A binder for this site on NATD1 has to cover a patch of strands and loops where small hydrophobic side chains and exposed backbone lie among charged residues. The chemical problem is to bury the nonpolar surface without leaving the polar groups beside it deprived of both water and a partner.

The target sequence: MAHAALPSALEQSGPIRVEHDRQRRQFSVRLNGCHDRAVLLYEYVGKRIVDLQHTEVPDAYRGRGIAKHLAKAALDFVVEEDLKAHLTCWYIQKYVKENPLPQYLERLQP

The starting design, a helical minibinder of 75 residues: QTREEFLDDVRFMLEQYQNQPMDGRDTRIAIHRRMIALLENGGTAEDFREAAASIDASKFGALKIMAEIIARALQ

A model of the two together, with the target as the first chain:
């Protein structure tokens, strides 16, 4: 007899899609049309160095993995574009500690 | 990263600010010109730490970080 065939039904609003606006230097997830967004902001501090500065997810949308998707997208961008990253944002520092992939670690700006 | 590589980076960033309107543009330009002057004239790690200390992190945090990165590379 199966004890728990499936997890509890989860409320799902659809897949988390991260948009990258290179002009605004932000990653975002639209949460409620155009008015609510979770964001990760970055800035260039050299030709090939970015500062990953701030991650903000509205309280109502916490617990859905949104910040993790933002952090992954930003770090994947750093890897794909052959950049170095300074990590100002505490959440991204935490994310790298929890996901210490070699390709991320080798690109951290001292 | 060498002094010459940093100089190339800062010159590239200065060119971007000169070609676009943006908030705090004149201050950003002044900060970059100060960094270029230090790089061209043998500025030390301490000079870059002093420059970083004078930068308002709430408005120009990325530029403060740039100065700190250079300071660490030069010490």
């Amino acid at each position: 007899m199966a004890h728990a065939a499936l997890p509890s039904a989860l409320e799902q609003s659809g897949p988390i899609r991260v948009e990258h606006d290179r002009q605004r230097r932000q990653f975002s997830v639209r949460l409620n049309g155009c008015h609510d967004r979770a964001v990760l902001l970055y800035e260039y501090v050299g030709k090939r160095i970015v500062d990953l500065q701030h991650t903000e997810v509205p309280d109502a949308y916490r617990g859905r993995g949104i910040a993790k998707h933002l952090a992954k997208a930003a770090l994947d961008f750093v890897v794909e574009e052959d950049l170095k990253a300074h990590l100002t944002c505490w959440y991204i520092q935490k994310y790298v500690k929890e996901n210490p992939l070699p390709q991320y670690l080798e690109r951290l700006q001292p | 990263q060498t002094r010459e590589e940093f100089l190339d980076d800062v010159r590239f960033m200065l060119e971007q600010y000169q070609n676009q309107p943006m908030d705090g543009r004149d201050t950003r330009i002044a900060i970059h010109r100060r960094m270029i002057a230090l790089l061209e004239n043998g500025g030390t790690a301490e000079d870059f730490r002093e420059a970083a200390a004078s930068i308002d992190a709430s408005k120009f945090g990325a530029l403060k970080i740039m100065a700190e990165i250079i300071a660490r590379a030069l010490q």

Every structure and outcome here was computed, and none was measured at the bench.

At the start, Asp8 in the binder's first helix formed a salt bridge with target Lys47, while its neighbours Asp9, Phe12 and Met13 together covered target Tyr44, Gly46 and Lys47. Along the fourth helix, Ala62 met target Glu43, Ile65 met His86, Met66 met Val45 and Ile69 met Gln109. Binder Arg72 hydrogen-bonded to the backbone of target Pro110.

Carrying D9S+M66R+R72N, the binder formed a far weaker predicted interaction than the starting design, which remained the running best. It could not be placed reliably on the target. Putting a charge against target Val45, where Met66 had rested, may have been costly, but the side chains facing target Lys47 and Pro110 were shortened at the same time.

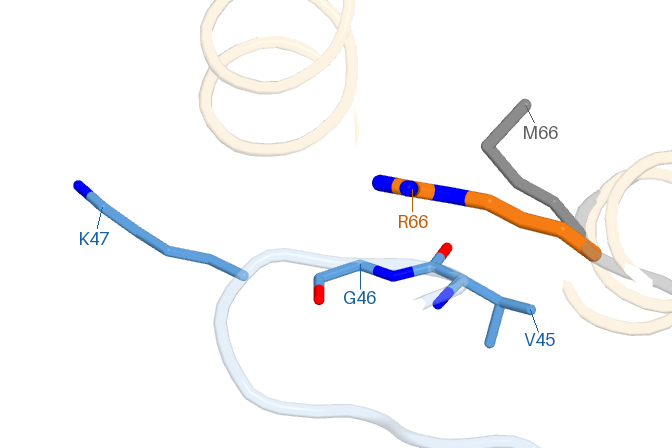
M66R, with the variant laid onto the earlier design's pose, showing the old side chain in gray, the new one in orange and target Val45, Gly46 and Lys47 in blue. These views use one predicted model apiece and draw its polar contacts as dashes; the description keeps to bonds found in a majority of the models.

The I69V variant was predicted to bind far more loosely than the running best. Binder Ile69 had leaned on target Gln109, and with valine no convincing arrangement emerged. Valine is only one carbon smaller, so reach may matter here, although that contact hardly explains so large a loss.

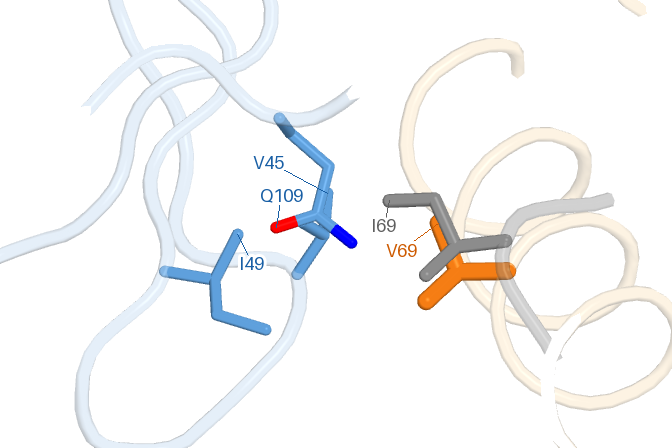
I69V beside target Val45, Ile49 and Gln109.

Once R72K was introduced, the modelled binding became neither tighter nor weaker, and the edit was not kept. Lysine lay against target Pro110 without arginine's hydrogen bond to the backbone, and binder Met13 slipped off target Gly46. The hydrogen bond therefore seemed dispensable, at least while a long, positive side chain remained.

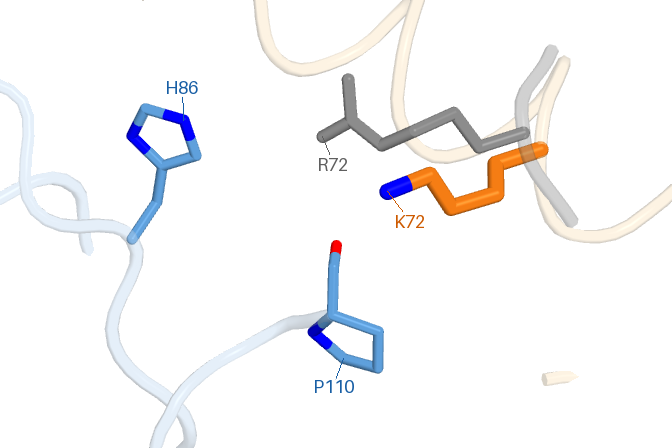
R72K near target His86 and Pro110.

M66F made predicted binding weaker. Phenylalanine kept methionine's contact with target Val45 and extended to Gly46, while binder Ile69 picked up target His86. The wider contact did not help, perhaps because a rigid ring fits this part of the strand less comfortably than a flexible chain.

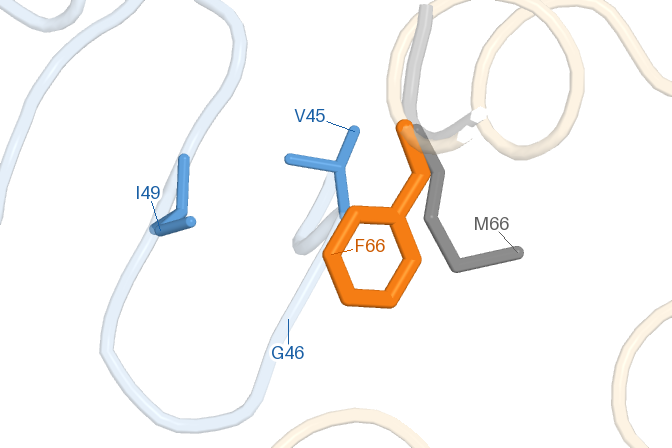
M66F with target Val45, Gly46 and Ile49.

With I69H, the computed interaction was far weaker than that of the running best. Where isoleucine had sat against target Gln109, histidine only grazed it and Ile49. In the binder's first helix, Met13 gained target Val45 and Asp9 lost target Gly46. Together with the valine result, this suggested that both the size and the nonpolar shape of isoleucine mattered in this design.

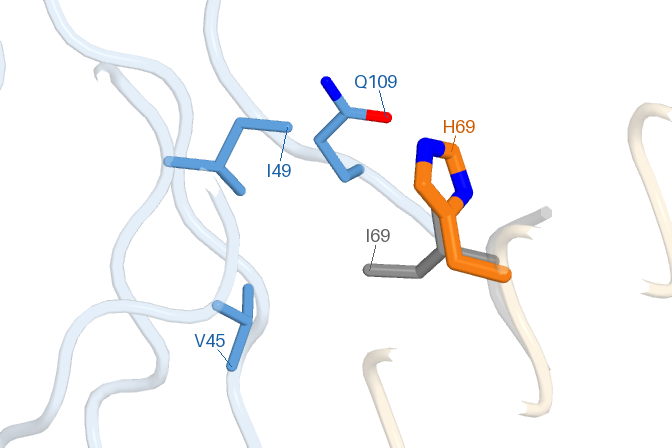
I69H alongside target Val45, Ile49 and Gln109.

For Q1S+A62M+R72W, the prediction was a far looser binder, with no dependable position on the target. Binder Gln1 had only brushed target Ile49, so the larger side chains are the more natural suspects: methionine might crowd target Glu43, and tryptophan might fit poorly by Pro110. Neither was tested alone.

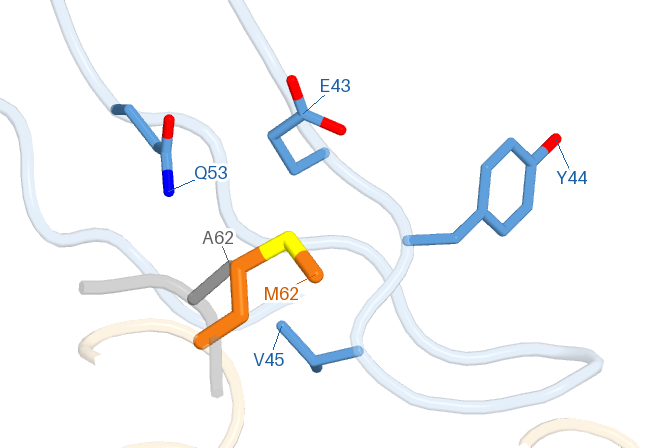
A62M among target Glu43, Tyr44, Val45 and Gln53.

Once D9F+F12I+R72E was introduced, the design became a much weaker binder in the model, and its placement was uncertain. The first-helix edits reshaped the surface that had met target Gly46 and Lys47, while R72E reversed the charge beside target Pro110, at the end of that chain. Any of these could have contributed.

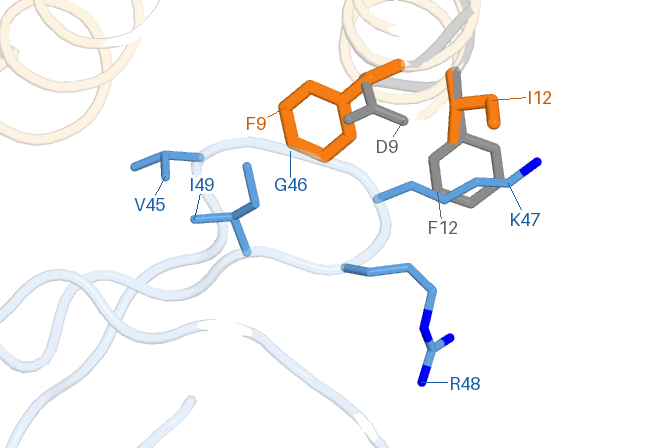
D9F and F12I, with the variant laid onto the earlier design's pose, beside the target stretch from Val45 to Ile49.

I65R made computed binding far weaker. Isoleucine in the fourth helix had rested against target His86, and the arginine variant gave no trustworthy complex. Target Asp51 lay nearby as a possible charge partner, but the position seemed to need compact nonpolar packing more than a long, charged chain.

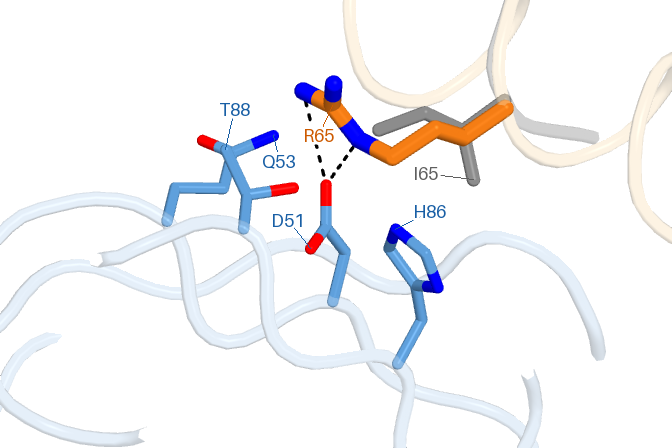
I65R with target Asp51, Gln53, His86 and Thr88.

Carrying M13R, the binder formed a far stronger predicted interaction, and this variant became the running best. Arginine preserved methionine's packing against target Tyr44 and Gly46 and added a hydrogen bond to the Gly46 backbone, although binder Asp9 lost touch with that glycine. The gain plausibly came from pairing an aliphatic stem, which can pack much as methionine does, with a tip that can satisfy an exposed carbonyl.

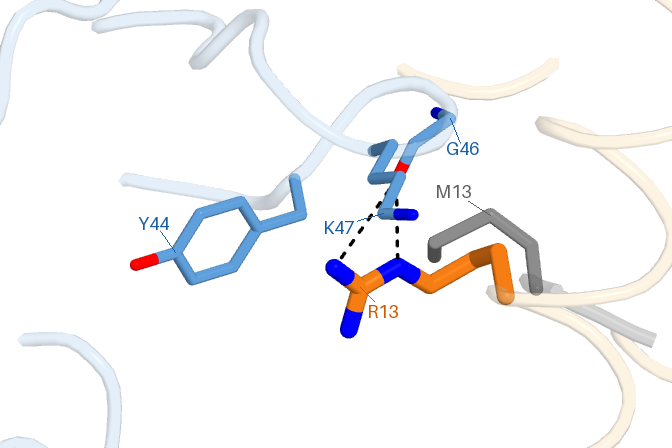
M13R beside target Tyr44, Gly46 and Lys47.

The D9P+R13K+I65Y variant was expected to bind far more loosely than the running best, and its binding geometry was unresolved. Proline could have distorted the first helix near target Lys47, lysine might not reproduce arginine's bond to target Gly46, and tyrosine could be too bulky where isoleucine had met target Asp51 and His86. These effects could not be separated.

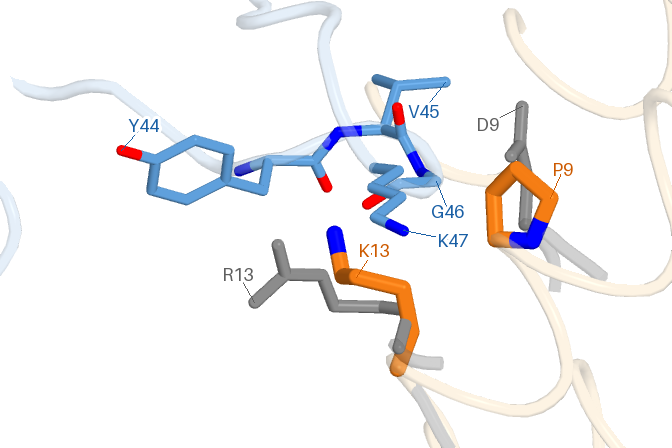
R13K and D9P, with the variant laid onto the earlier design's pose, near target Tyr44, Val45, Gly46 and Lys47.

Once Q16Y was introduced, predicted binding became far weaker. Gln16, in the first helix, had no stable partner, whereas tyrosine lay against target Arg25 and hydrogen-bonded to the backbone of target Gln23. Binder Asp9 also engaged target Gly46 and the Lys47 backbone. However, binder Arg13 abandoned Gly46 for a salt bridge with target Glu43, and binder Arg72 lost its bond to target Pro110. The ring may have gained its contacts at the expense of the arrangement that suited Arg13.

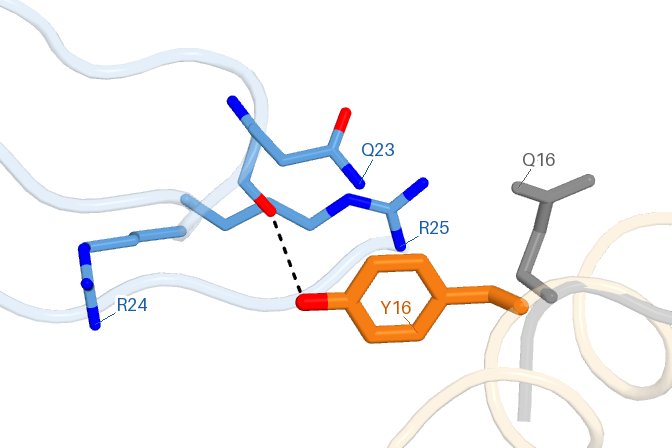
Q16Y, with the old binder laid onto the new pose, beside target Gln23, Arg24 and Arg25.

R13M+Q16Y+M66Q made modelled binding stronger, and all three edits passed into the running best. The restored Met13 covered target Tyr44 and Gly46 without arginine's hydrogen bond, and Tyr16 only skimmed target Arg25 and Tyr44. Gln66 retained the packing against target Val45 and added a hydrogen bond to its backbone. Binder Asp9 gained target Gly46 and a bond to the Lys47 backbone, while binder Ile65 reached Val45.

Glutamine is flexible like methionine but ends in an amide, which could suit exposed backbone, though no variant isolated it. Q16Y had been harmful alone, so its effect apparently depended on the residues at binder positions 13 and 66.

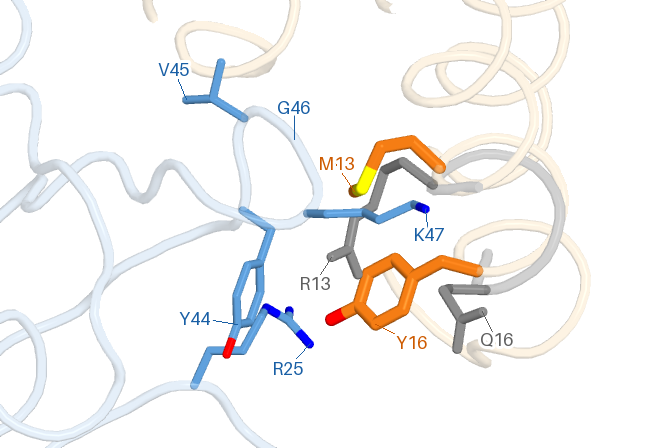
R13M and Q16Y with target Arg25 and the stretch from Tyr44 to Lys47.

With Y16E+R28S+A62K, the predicted interaction was far weaker than that of the running best. Glu16 found no lasting partner, and Ser28, in the second helix, gave up arginine's salt bridge with target Glu43. Lys62 took over that pairing from a position where alanine had made only light contact. Binder Ile69 and Arg72 gained target His86, but binder Met13 and Met22 lost target Tyr44 and Arg25, respectively. The replacement salt bridge apparently could not offset the other changes.

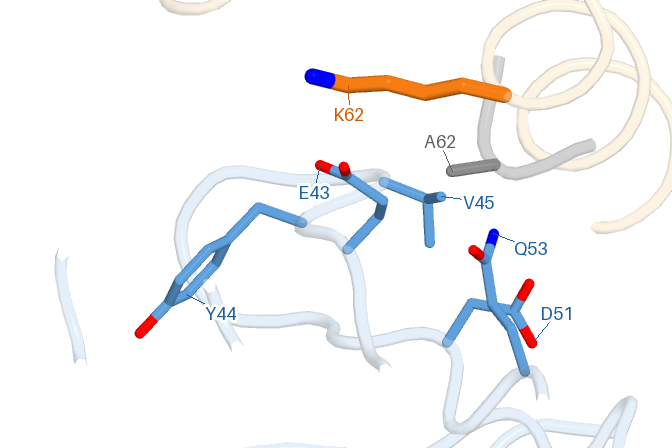
A62K among target Glu43, Tyr44, Val45, Asp51 and Gln53.

For H32A, the prediction was a tighter binder, which became the running best. Neither histidine nor alanine at this second-helix position made persistent contact with the target. Elsewhere, binder Phe12 gained target Tyr44 and Gly46, and binder Met13 shifted from Tyr44 to Val45. Binder Met22 and Ile69 lost target Arg25 and Gln109, respectively. Alanine is small and favours helices, so it may have let the bundle settle differently, but the contacts offered no direct explanation.

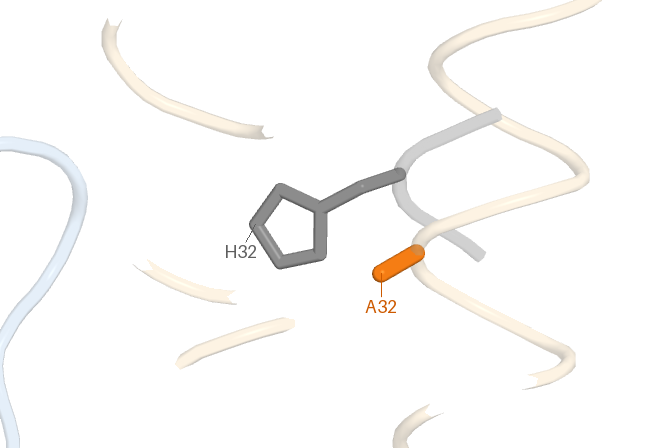
H32A, with no target residue close enough to be drawn.

Once D8R was introduced, the design became a weaker binder in the model. Aspartate's salt bridge with target Lys47 gave way to two positive charges close together. That swap of attraction for repulsion probably outweighed a new hydrogen bond between binder Tyr16 and target Arg25.

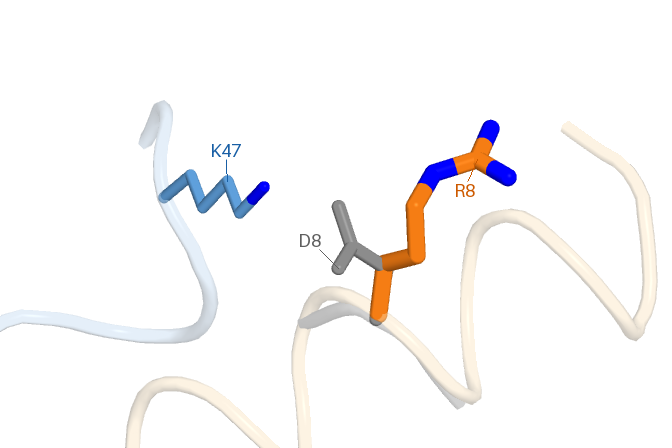
D8R beside target Lys47.

Y17P made predicted binding far weaker. Binder Tyr17 had made only glancing contact with target Glu43, yet the proline variant could not be positioned with any certainty. Proline lacks the backbone NH that helical hydrogen bonding requires, so disruption of the first helix seemed a likelier cause than the lost contact.

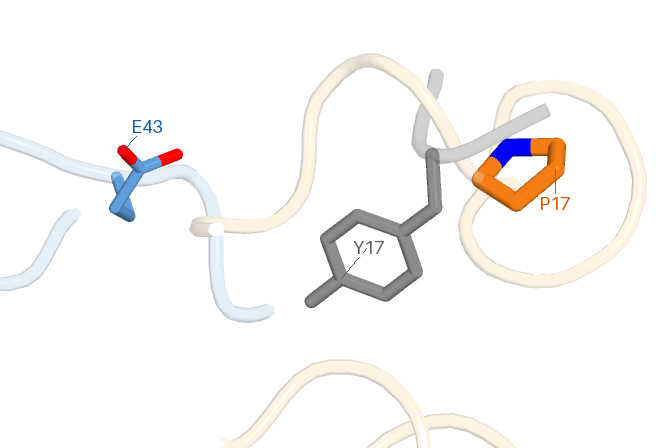
Y17P near target Glu43.

Carrying D9E, the binder formed a computed interaction that roughly matched the running best, and the edit was left behind. Glutamate stayed against target Gly46 but lost aspartate's bond to the Lys47 backbone, while binder Phe12 drew away from Gly46. With the negative charge preserved, those details appeared to matter little.

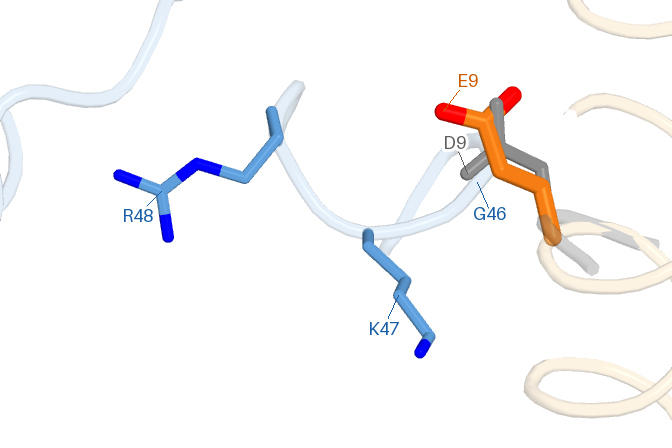
D9E with target Gly46, Lys47 and Arg48.

The F12T variant was predicted to be about on par with the running best, and was not adopted. Phenylalanine had spanned target Tyr44, Gly46 and Lys47, whereas threonine touched only Lys47, and binder Asp9 lost its backbone hydrogen bond there. The ring apparently contributed less than its broad footprint suggested.

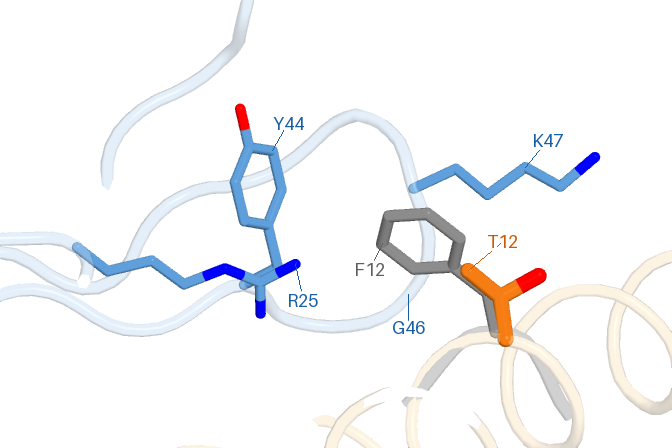
F12T alongside target Arg25, Tyr44, Gly46 and Lys47.

The best design overall carried Q16Y+H32A+M66Q and was predicted to bind far more strongly than the start, with a confidently modelled interface.

Its sequence: QTREEFLDDVRFMLEYYQNQPMDGRDTRIAIARRMIALLENGGTAEDFREAAASIDASKFGALKIQAEIIARALQ

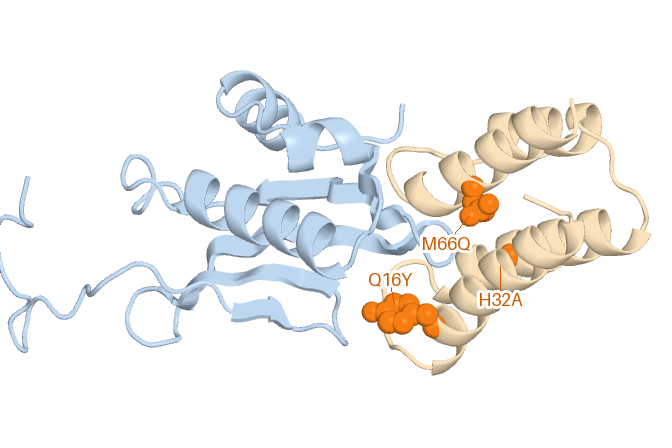
The whole final complex, with the target in pale blue, the binder in pale orange and the side chains changed by Q16Y+H32A+M66Q as orange spheres.

The predictions favoured a binder whose first and fourth helices closed around the target stretch from Glu43 to Lys47. In the first helix, this meant an acid at position 8 for target Lys47 and a long, flexible side chain at 13 beside target Gly46. Arginine served well at 13 alongside Gln16, while methionine accompanied Tyr16 and Gln66. In the final complex, that tyrosine lay on target Arg25 and bonded to the backbone of target Gln23, a residue that binder Gln20 also touched. Binder positions 9 and 12 tolerated glutamate and threonine, respectively.

In the fourth helix, the favoured design kept a small alanine at 62 by target Glu43, isoleucine at 65 over target Val45, Asp51 and His86, and isoleucine at 69. Its Gln66 combined packing on target Val45 with a backbone hydrogen bond, ultimately to target Gly46. The second helix supplied Arg28 for target Glu43 and did better with alanine at 32. The predictions argued against a positive charge at binder position 8, proline within the first helix, arginine at 65, phenylalanine at 66, valine or histidine at 69, and pairing Tyr16 with Arg13.